# A minibinder interface with pyridoxine 5'-phosphate synthase

The starting design is a 92-residue minibinder that pairs its first strand with a strand of pyridoxine 5'-phosphate synthase, an enzyme of vitamin B6 biosynthesis, and rests against the neighbouring helices.

Target sequence: MVKHAADTGCDRIELYTESYARNFHINKEMAIEDYVKAAEEANKLGLEINAGHDLNLDNLNYFQKNIINLKEVSIGHALICDALYYGLENTIQAYLRQLRNY

Starting binder sequence: GIHLDAELRIDLNRRTAKVIFPKLAELAEDLAVVRRAYRQIKGRFPDDELAEAFESDLLIGARLFIDLDRQNRVVEIELVTADGRRLRRRAQ

Predicted structure:
């Protein structure tokens, strides 16, 4: 779930969101619980937080609202799946809209 | 079908985004998607070398980076061809 990674200018962790994405539609509070705990621990240690690549249009907003100091998100497979339906430009804008309610 | 390998990376603090295609495979449908996107913005990137790269076989095997600003506008394109030619251009 959590992997420590060094980055230019600061230390970061990567939250691998497969478990969150798998469980989001079942029970989103349960799905995010361990991620919230990992984010709290990262903040105590002064580590910045990246997350991906299982984030999608359904689950991104809830994740970013509940993970404090989230610096970066990455969307992988879902980007292309959504682009087949909406087109790439519209898809990018849809993901950016999920992040407007900080 | 479409087999594009792409990543959307969003910086939450700067509110900027980057689209990354780490390798554009020789798949006609995939390349058509990328070329169509390029054609929509090419007026802001008036560069014959860039146009040749997107519209020819130079696009095959290339890495493509697209930067968007806080207003969701494409502001920079970087294309690295398979033979190592680097074409980096800012929007006009």
């Amino acid at each position: 779930m959590v992997k420590h990674a060094a980055d230019t200018g600061c230390d970061r962790i990567e939250l691998y969101t497969e478990s969150y994405a798998r469980n989001f539609h079942i029970n989103k509070e349960m799905a995010i619980e361990d991620y919230v705990k990992a984010a709290e621990e990262a903040n105590k240690l002064g580590l910045e937080i990246n997350a991906g690549h299982d984030l999608n249009l359904d689950n991104l907003n809830y994740f970013q609202k509940n993970i404090i100091n989230l610096k970066e998100v990455s969307i992988g497979h879902a980007l292309i799946c959504d682009a087949l339906y909406y087109g790439l430009e519209n898809t990018i804008q849809a993901y950016l809209r999920q992040l407007r309610n900080y | 079908g479409i087999h594009l390998d792409a990543e959307l990376r969003i910086d939450l603090n700067r509110r900027t985004a980057k689209v990354i295609f780490p390798k554009l495979a020789e798949l006609a449908e995939d390349l058509a998607v990328v070329r169509r996107a390029y054609r929509q913005i090419k007026g802001r990137f008036p560069d014959d070398e860039l146009a040749e790269a997107f519209e020819s076989d130079l696009l095959i095997g290339a890495r493509l980076f697209i930067d968007l600003d806080r207003q969701n506008r494409v502001v920079e394109i970087e294309l690295v061809t398979a033979d190592g030619r680097r074409l980096r251009r800012r929007a006009q």

Binder Leu8, Ile10 and Leu12 form backbone hydrogen bonds with target Ile75, Val73 and Lys71, respectively. Their side chains meet a hydrophobic target surface that includes Leu79, Ile92, Tyr95, Leu96 and Leu99.

All structures and outcomes here come from computation, not from measurement. Each mutant is built on and compared with the template, the best design up to that point, and edited residues always belong to the binder.

## The loops and helix around the paired strand

The first mutant has glycine in place of Asn72, a loop residue that lies against target Leu96. All told, this variant is predicted to bind much more strongly, and it becomes the template. Gly72 only grazes target Glu89, Ile92, Gln93 and Leu96, while binder Val19, Glu29 and Val33 gain contacts with target Leu79, Leu84 and Ala83, respectively. Glycine may relieve crowding or allow a backbone turn that helps the binder settle.

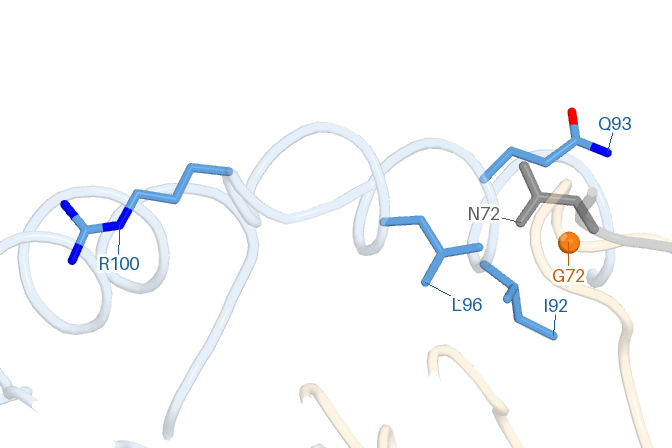
Glycine replaces Asn72 near target Ile92, Gln93 and Leu96, with the old residue gray, the new one orange and the target's residues blue. Throughout, dashed lines are the polar contacts of just the one model drawn; the description keeps to bonds found in a majority of the models.

The next mutant combines phenylalanine in place of Leu12 with glycine in place of Arg36. The loop leucine touches target Leu70, Lys71 and Leu99, and the helix arginine hydrogen-bonds to the backbone of target Leu84. Modelled in the complex, this is seemingly a far weaker binder. Phe12 reaches further, to target Gln64, Glu72 and Val73, but Gly36 keeps no stable contact. The lost hydrogen bond, a less stable helix or the ring's bulk could each contribute.

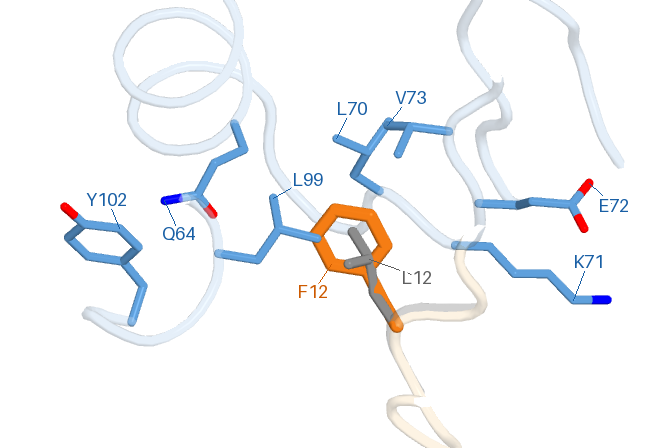
Phenylalanine replaces Leu12 among target Gln64, Leu70, Lys71, Val73 and Leu99.

Glutamate in place of Leu12 alters the same contact with target Leu70, Lys71 and Leu99. This mutant is expected to associate far less readily than the template. The backbone bond to target Lys71 survives but the side-chain packing disappears, probably because a carboxylate is poorly suited to lying between leucines.

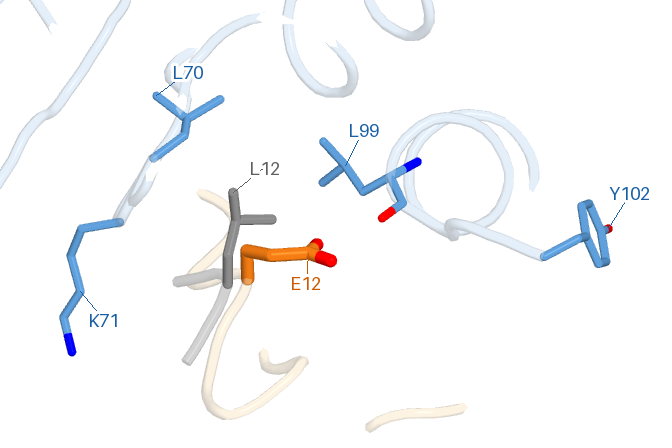
Glutamate replaces Leu12 beside target Leu70, Lys71 and Leu99.

Alanine in place of Val33 shortens a helix residue that touches target Ile80, Ala83 and Leu84. The predicted affinity declines sharply. Ala33 reaches only target Leu84, and binder Arg36 loses its hydrogen bond to that residue. A methyl group seems too small to cover this hydrophobic patch.

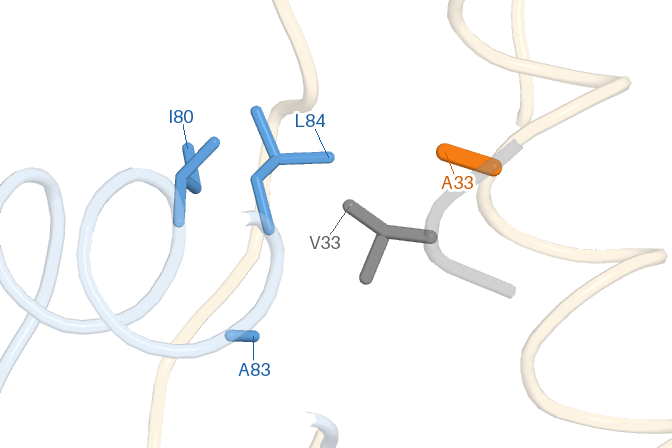
Alanine replaces Val33 opposite target Ile80, Ala83 and Leu84.

Leucine in place of Gly72 adds a side chain where the loop skims target Ile92, Gln93 and Leu96. On this prediction, the edit would make binding weaker. Leu72 rests on target Leu96, as asparagine does in the starting design, while binder Val19 and Leu68 lose target Leu79 and Ile92, respectively. Other contacts form, suggesting that the side chain shifts the binder into a less favorable seat.

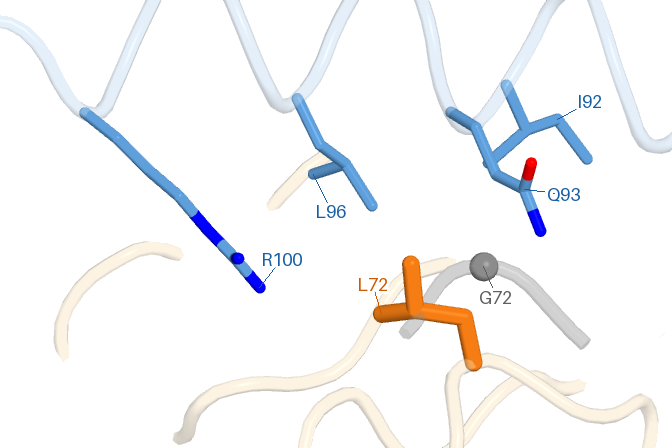
Leucine replaces Gly72 near target Ile92, Gln93 and Leu96.

## The sheet and its adjoining loops

Glutamine in place of Arg9 comes with valine in place of Ile66. The first-strand arginine lies against target Glu72, and the third-strand isoleucine brushes target Leu88. Overall, the mutant is computed to bind more weakly. Gln9 makes only glancing contact with the target strand, and Val66 has no lasting contact. Losing a positive charge beside a glutamate may matter, although the edits cannot be separated.

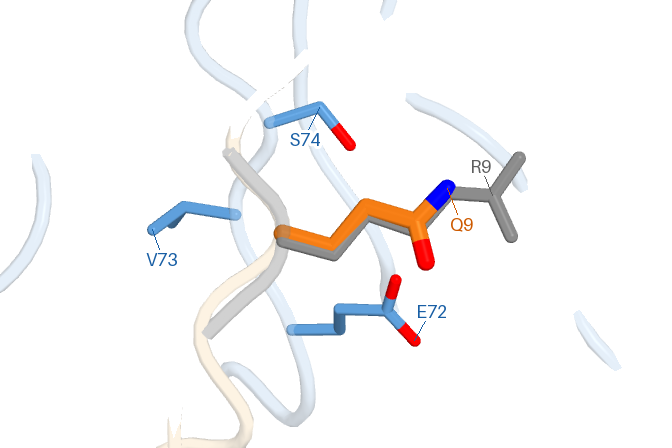
Glutamine replaces Arg9 alongside target Glu72, Val73 and Ser74.

Isoleucine in place of Ala6 enlarges the loop residue just before the first strand, which touches target Ile80. In the model, the mutant appears to be a much weaker binder. Ile6 adds target Leu79, but binder Phe21 and Glu29 lose target Ile80 and Leu84, respectively. A side chain that branches next to the backbone may displace nearby packing.

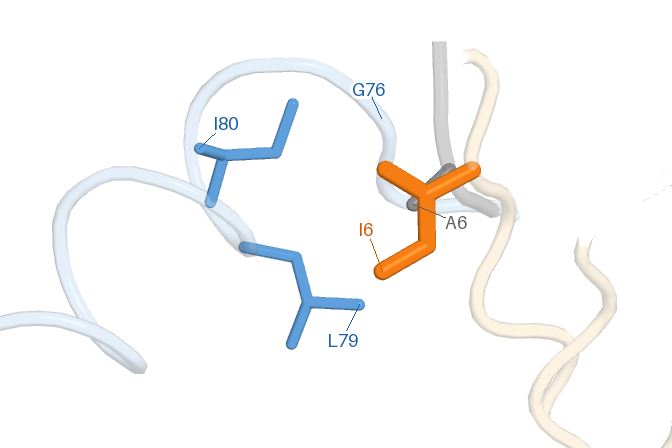
Isoleucine replaces Ala6 beside target Gly76, Leu79 and Ile80.

Tyrosine in place of Ala6 puts a ring at the same site over target Ile80. This mutant is predicted to associate about as readily as the template and is not carried forward. Tyr6 keeps that contact and extends to target Gly76 and His77. Shape and direction therefore seem to matter more here than size.

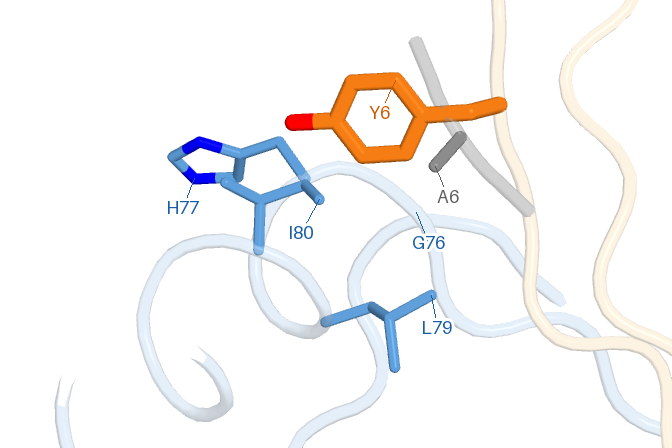
Tyrosine replaces Ala6 near target Gly76, His77 and Ile80.

Phenylalanine in place of Leu68 changes a third-strand residue that meets target Ile92. The computed affinity improves, and this mutant becomes the template. Phe68 spans target Leu88 and Ile92, and binder Arg15 gains a hydrogen bond to the backbone of target Leu96. The broad ring probably covers this nonpolar surface more fully.

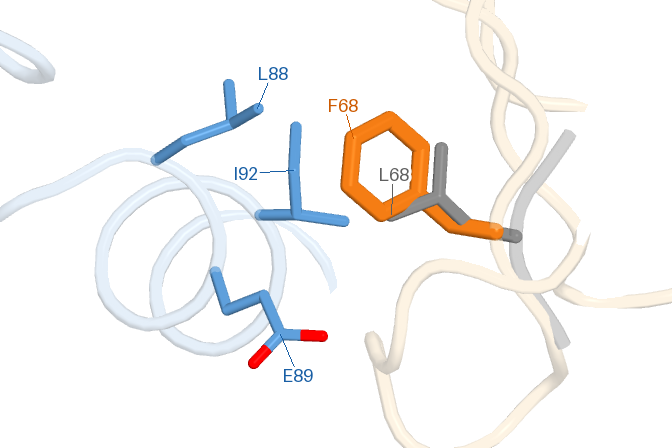
Phenylalanine replaces Leu68 opposite target Leu88, Glu89 and Ile92.

Histidine in place of Gly72 returns to the loop that passes lightly over target Ile92, Gln93 and Leu96. The prediction is for much weaker binding. His72 lies against target Gln93 and Leu96, and the hydrogen bond from binder Arg15 is lost. As with asparagine and leucine, closer contact apparently fails to make up for the space or flexibility that glycine provides.

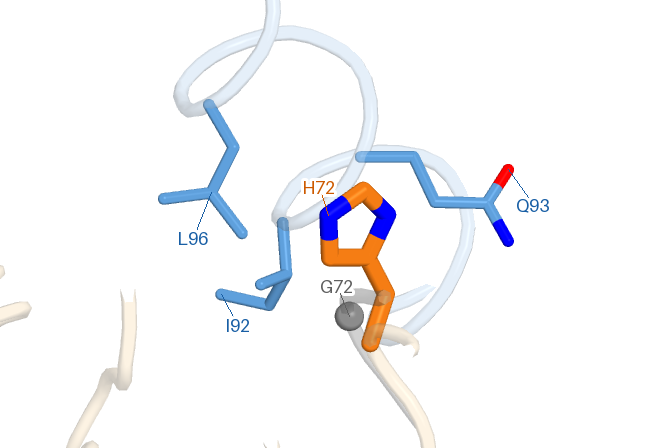
Histidine replaces Gly72 beside target Ile92, Gln93 and Leu96.

## The hydrophobic centre and its polar rim

Phenylalanine in place of Leu8 is paired with leucine in place of Val19. Leu8 sits among target Ile75, Leu79, Ile92 and Tyr95, and Val19, on the second strand, also touches that Leu79. Taken together, the edits are predicted to weaken binding greatly. Phe8 keeps its backbone bond but loses target Tyr95, while Leu19 only grazes target Leu79 and Leu88. Enlarging both residues may overfill a shared space.

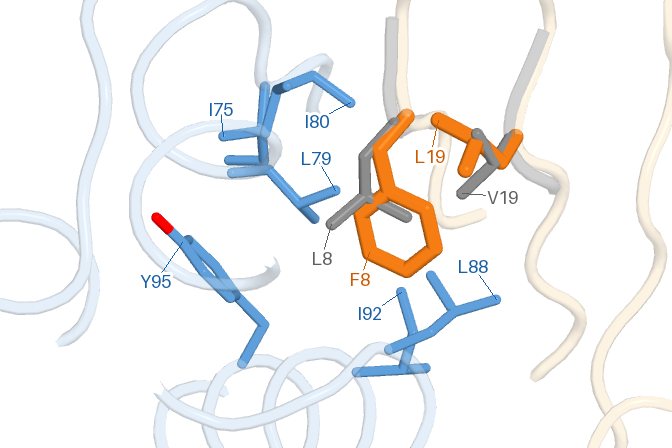
Phenylalanine and leucine replace Leu8 and Val19 near target Ile75, Leu79, Ile92 and Tyr95.

Histidine in place of Arg44 changes a helix residue that forms a salt bridge with target Glu89. As modelled, the mutant is seemingly no different as a binder, and the template stands. His44 hydrogen-bonds to the same glutamate, which may be an adequate substitute for the charge pair.

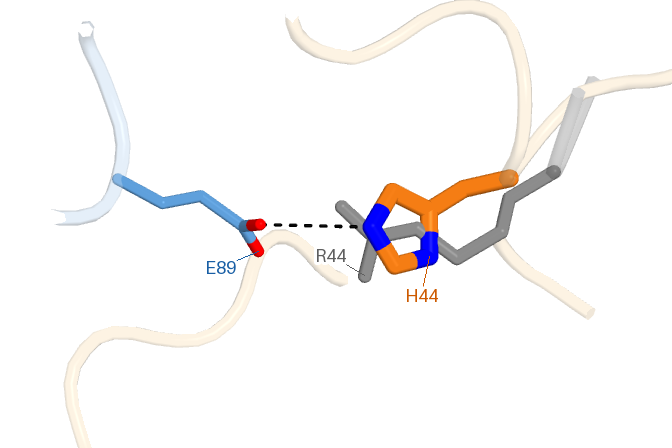
Histidine replaces Arg44 next to target Glu89.

Another mutant has phenylalanine in place of both Leu8 and Gly72. The leucine contacts target Ile75, Leu79, Ile92 and Tyr95, whereas the glycine skims the target helix around Gln93. The mutant is expected to associate far less readily than the template. Its position on the target cannot be modelled reliably, so no contacts explain the result, though other side chains at binder position 72 also fare poorly.

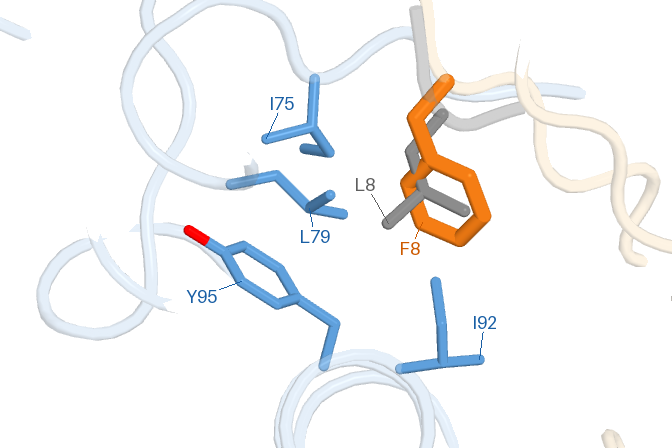
Phenylalanine replaces Leu8, shown with target Ile75, Leu79, Ile92 and Tyr95.

Glutamine in place of Glu7 accompanies arginine in place of Val74. The strand glutamate hydrogen-bonds to target His53 and touches target Ser74, while the loop valine meets target Glu89 through packing and a backbone hydrogen bond. The predicted affinity declines. Arg74 keeps the backbone bond and adds a salt bridge to target Glu89, but Gln7 loses target His53. That loss, or the loss of valine's packing, may outweigh the new charge pair.

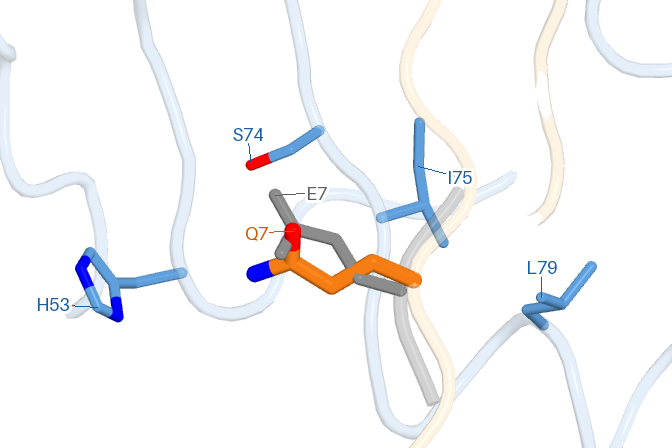
Glutamine replaces Glu7 near target His53, Ser74, Ile75 and Leu79.

## The helix face and the neighbouring strands

Glutamate in place of Asn13 is combined with leucine in place of Ala37. The loop asparagine brushes target Lys71, and the helix alanine has no consistent contact. On this prediction, the pair would make binding stronger, and both edits enter the template. Glu13 still scarcely reaches target Lys71, whereas Leu37 meets target Ala83 and binder Ile41 gains target Leu88. Fuller hydrophobic packing along the helix is a plausible reason, but neither edit is tested alone.

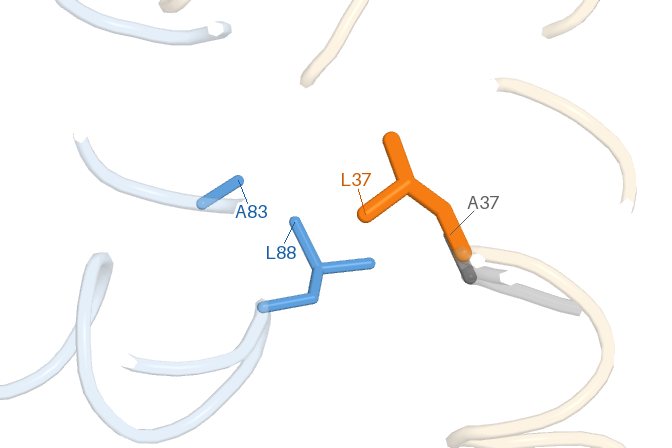
Leucine replaces Ala37 opposite target Ala83 and Leu88.

Glutamate in place of Leu8 puts a charge where the leucine contacts target Ile75, Leu79, Ile92 and Tyr95. All told, this mutant is predicted to bind more weakly. Glu8 preserves the strand pairing and touches target Gly76, but gives up target Ile92 and Tyr95. The carboxylate probably avoids burial in this hydrophobic site.

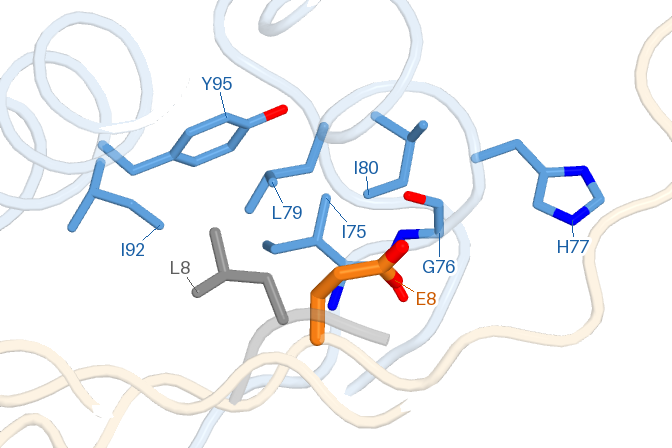
Glutamate replaces Leu8 among target Ile75, Gly76, Leu79, Ile92 and Tyr95.

Methionine in place of Leu8 comes with phenylalanine in place of Leu12, changing the contacts around target Ile75 and Tyr95 and around target Leu70 and Leu99. The modelled mutant is seemingly a weaker binder. Met8 retains leucine's partners and Phe12 adds target Gln64, so the contacts offer no clear explanation.

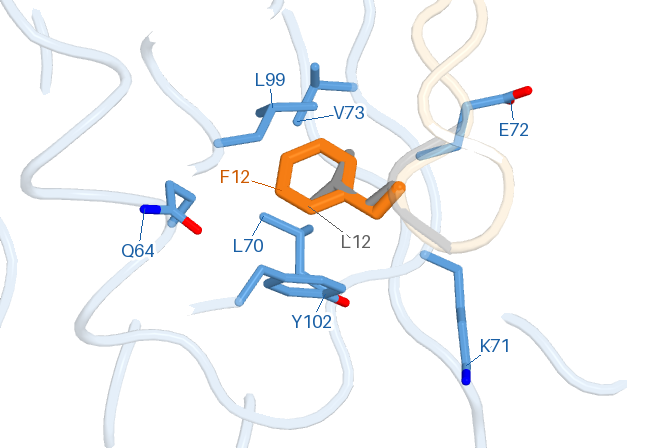
Phenylalanine replaces Leu12 beside target Gln64, Leu70, Val73 and Leu99.

Leucine in place of Ala17 is joined by glutamine in place of Arg36. The second-strand alanine grazes target Ile92, and the arginine now rests on target Leu84. This mutant is computed to associate less readily than the template. Leu17 reaches target Leu96 and binder Glu13 forms a salt bridge with target Lys71, but Gln36 hardly meets the target and binder Ile10 trades target Tyr95 for Leu99. Either crowding at the sheet or a looser helix contact could be responsible.

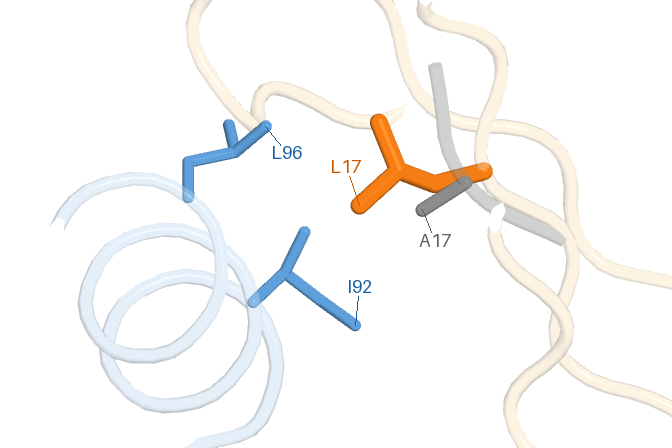
Leucine replaces Ala17 near target Ile92 and Leu96.

Valine in place of Ile41 trims a helix residue that touches target Leu88. The predicted affinity holds about steady, and the edit is not kept. Val41 contacts target Glu89 instead, apparently an even exchange.

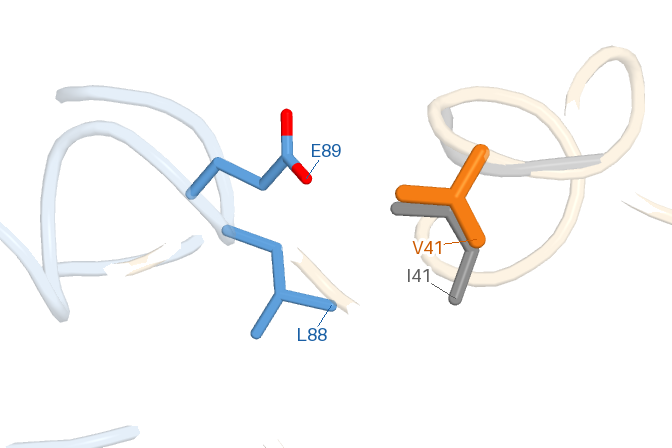
Valine replaces Ile41 beside target Leu88 and Glu89.

## The whole interface

The best design of the series has glutamate in place of Asn13, leucine in place of Ala37, phenylalanine in place of Leu68 and glycine in place of Asn72. It is predicted to bind far more strongly than the starting design, and its interface is modelled with confidence.

Final binder sequence: GIHLDAELRIDLERRTAKVIFPKLAELAEDLAVVRRLYRQIKGRFPDDELAEAFESDLLIGARLFIDFDRQGRVVEIELVTADGRRLRRRAQ

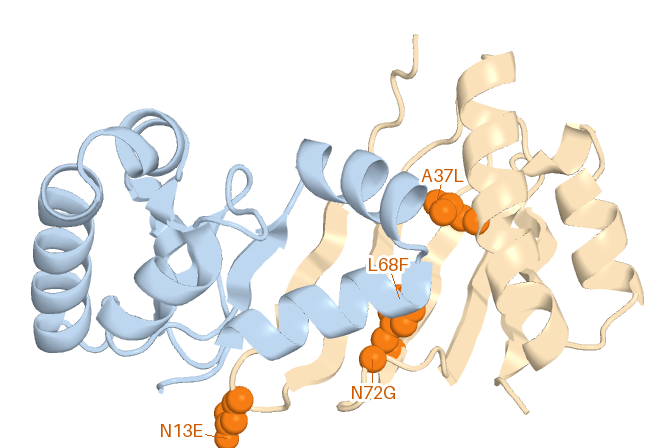
The final complex shows the target in pale blue and the binder in pale orange, with side chains that differ from the start as orange spheres.

The predictions favor a binder that pairs its backbone with target Lys71, Val73 and Ile75 and presents aliphatic side chains from Leu8, Ile10 and Leu12. Glutamate at binder position 8 or 12 is disfavored even though the pairing persists. Phenylalanine at either position also appears only in mutants predicted to be weaker, though always with another edit.

Against the target helices, the models favor valine over alanine at binder position 33, an aromatic ring at 68 and glycine at 72, where every side chain tried fares worse. Binder Leu37 is supported together with Glu13, and the case for keeping binder Glu7, Arg9 and Arg36 likewise rests on paired edits. Binder position 44 accepts arginine or histidine as a partner for target Glu89, position 41 accepts isoleucine or valine, and position 6 accepts alanine or tyrosine but not isoleucine. Overall, the predictions favor covering the target's hydrophobic surface while avoiding buried charge and side chains that gain a local contact at the expense of the surrounding fit.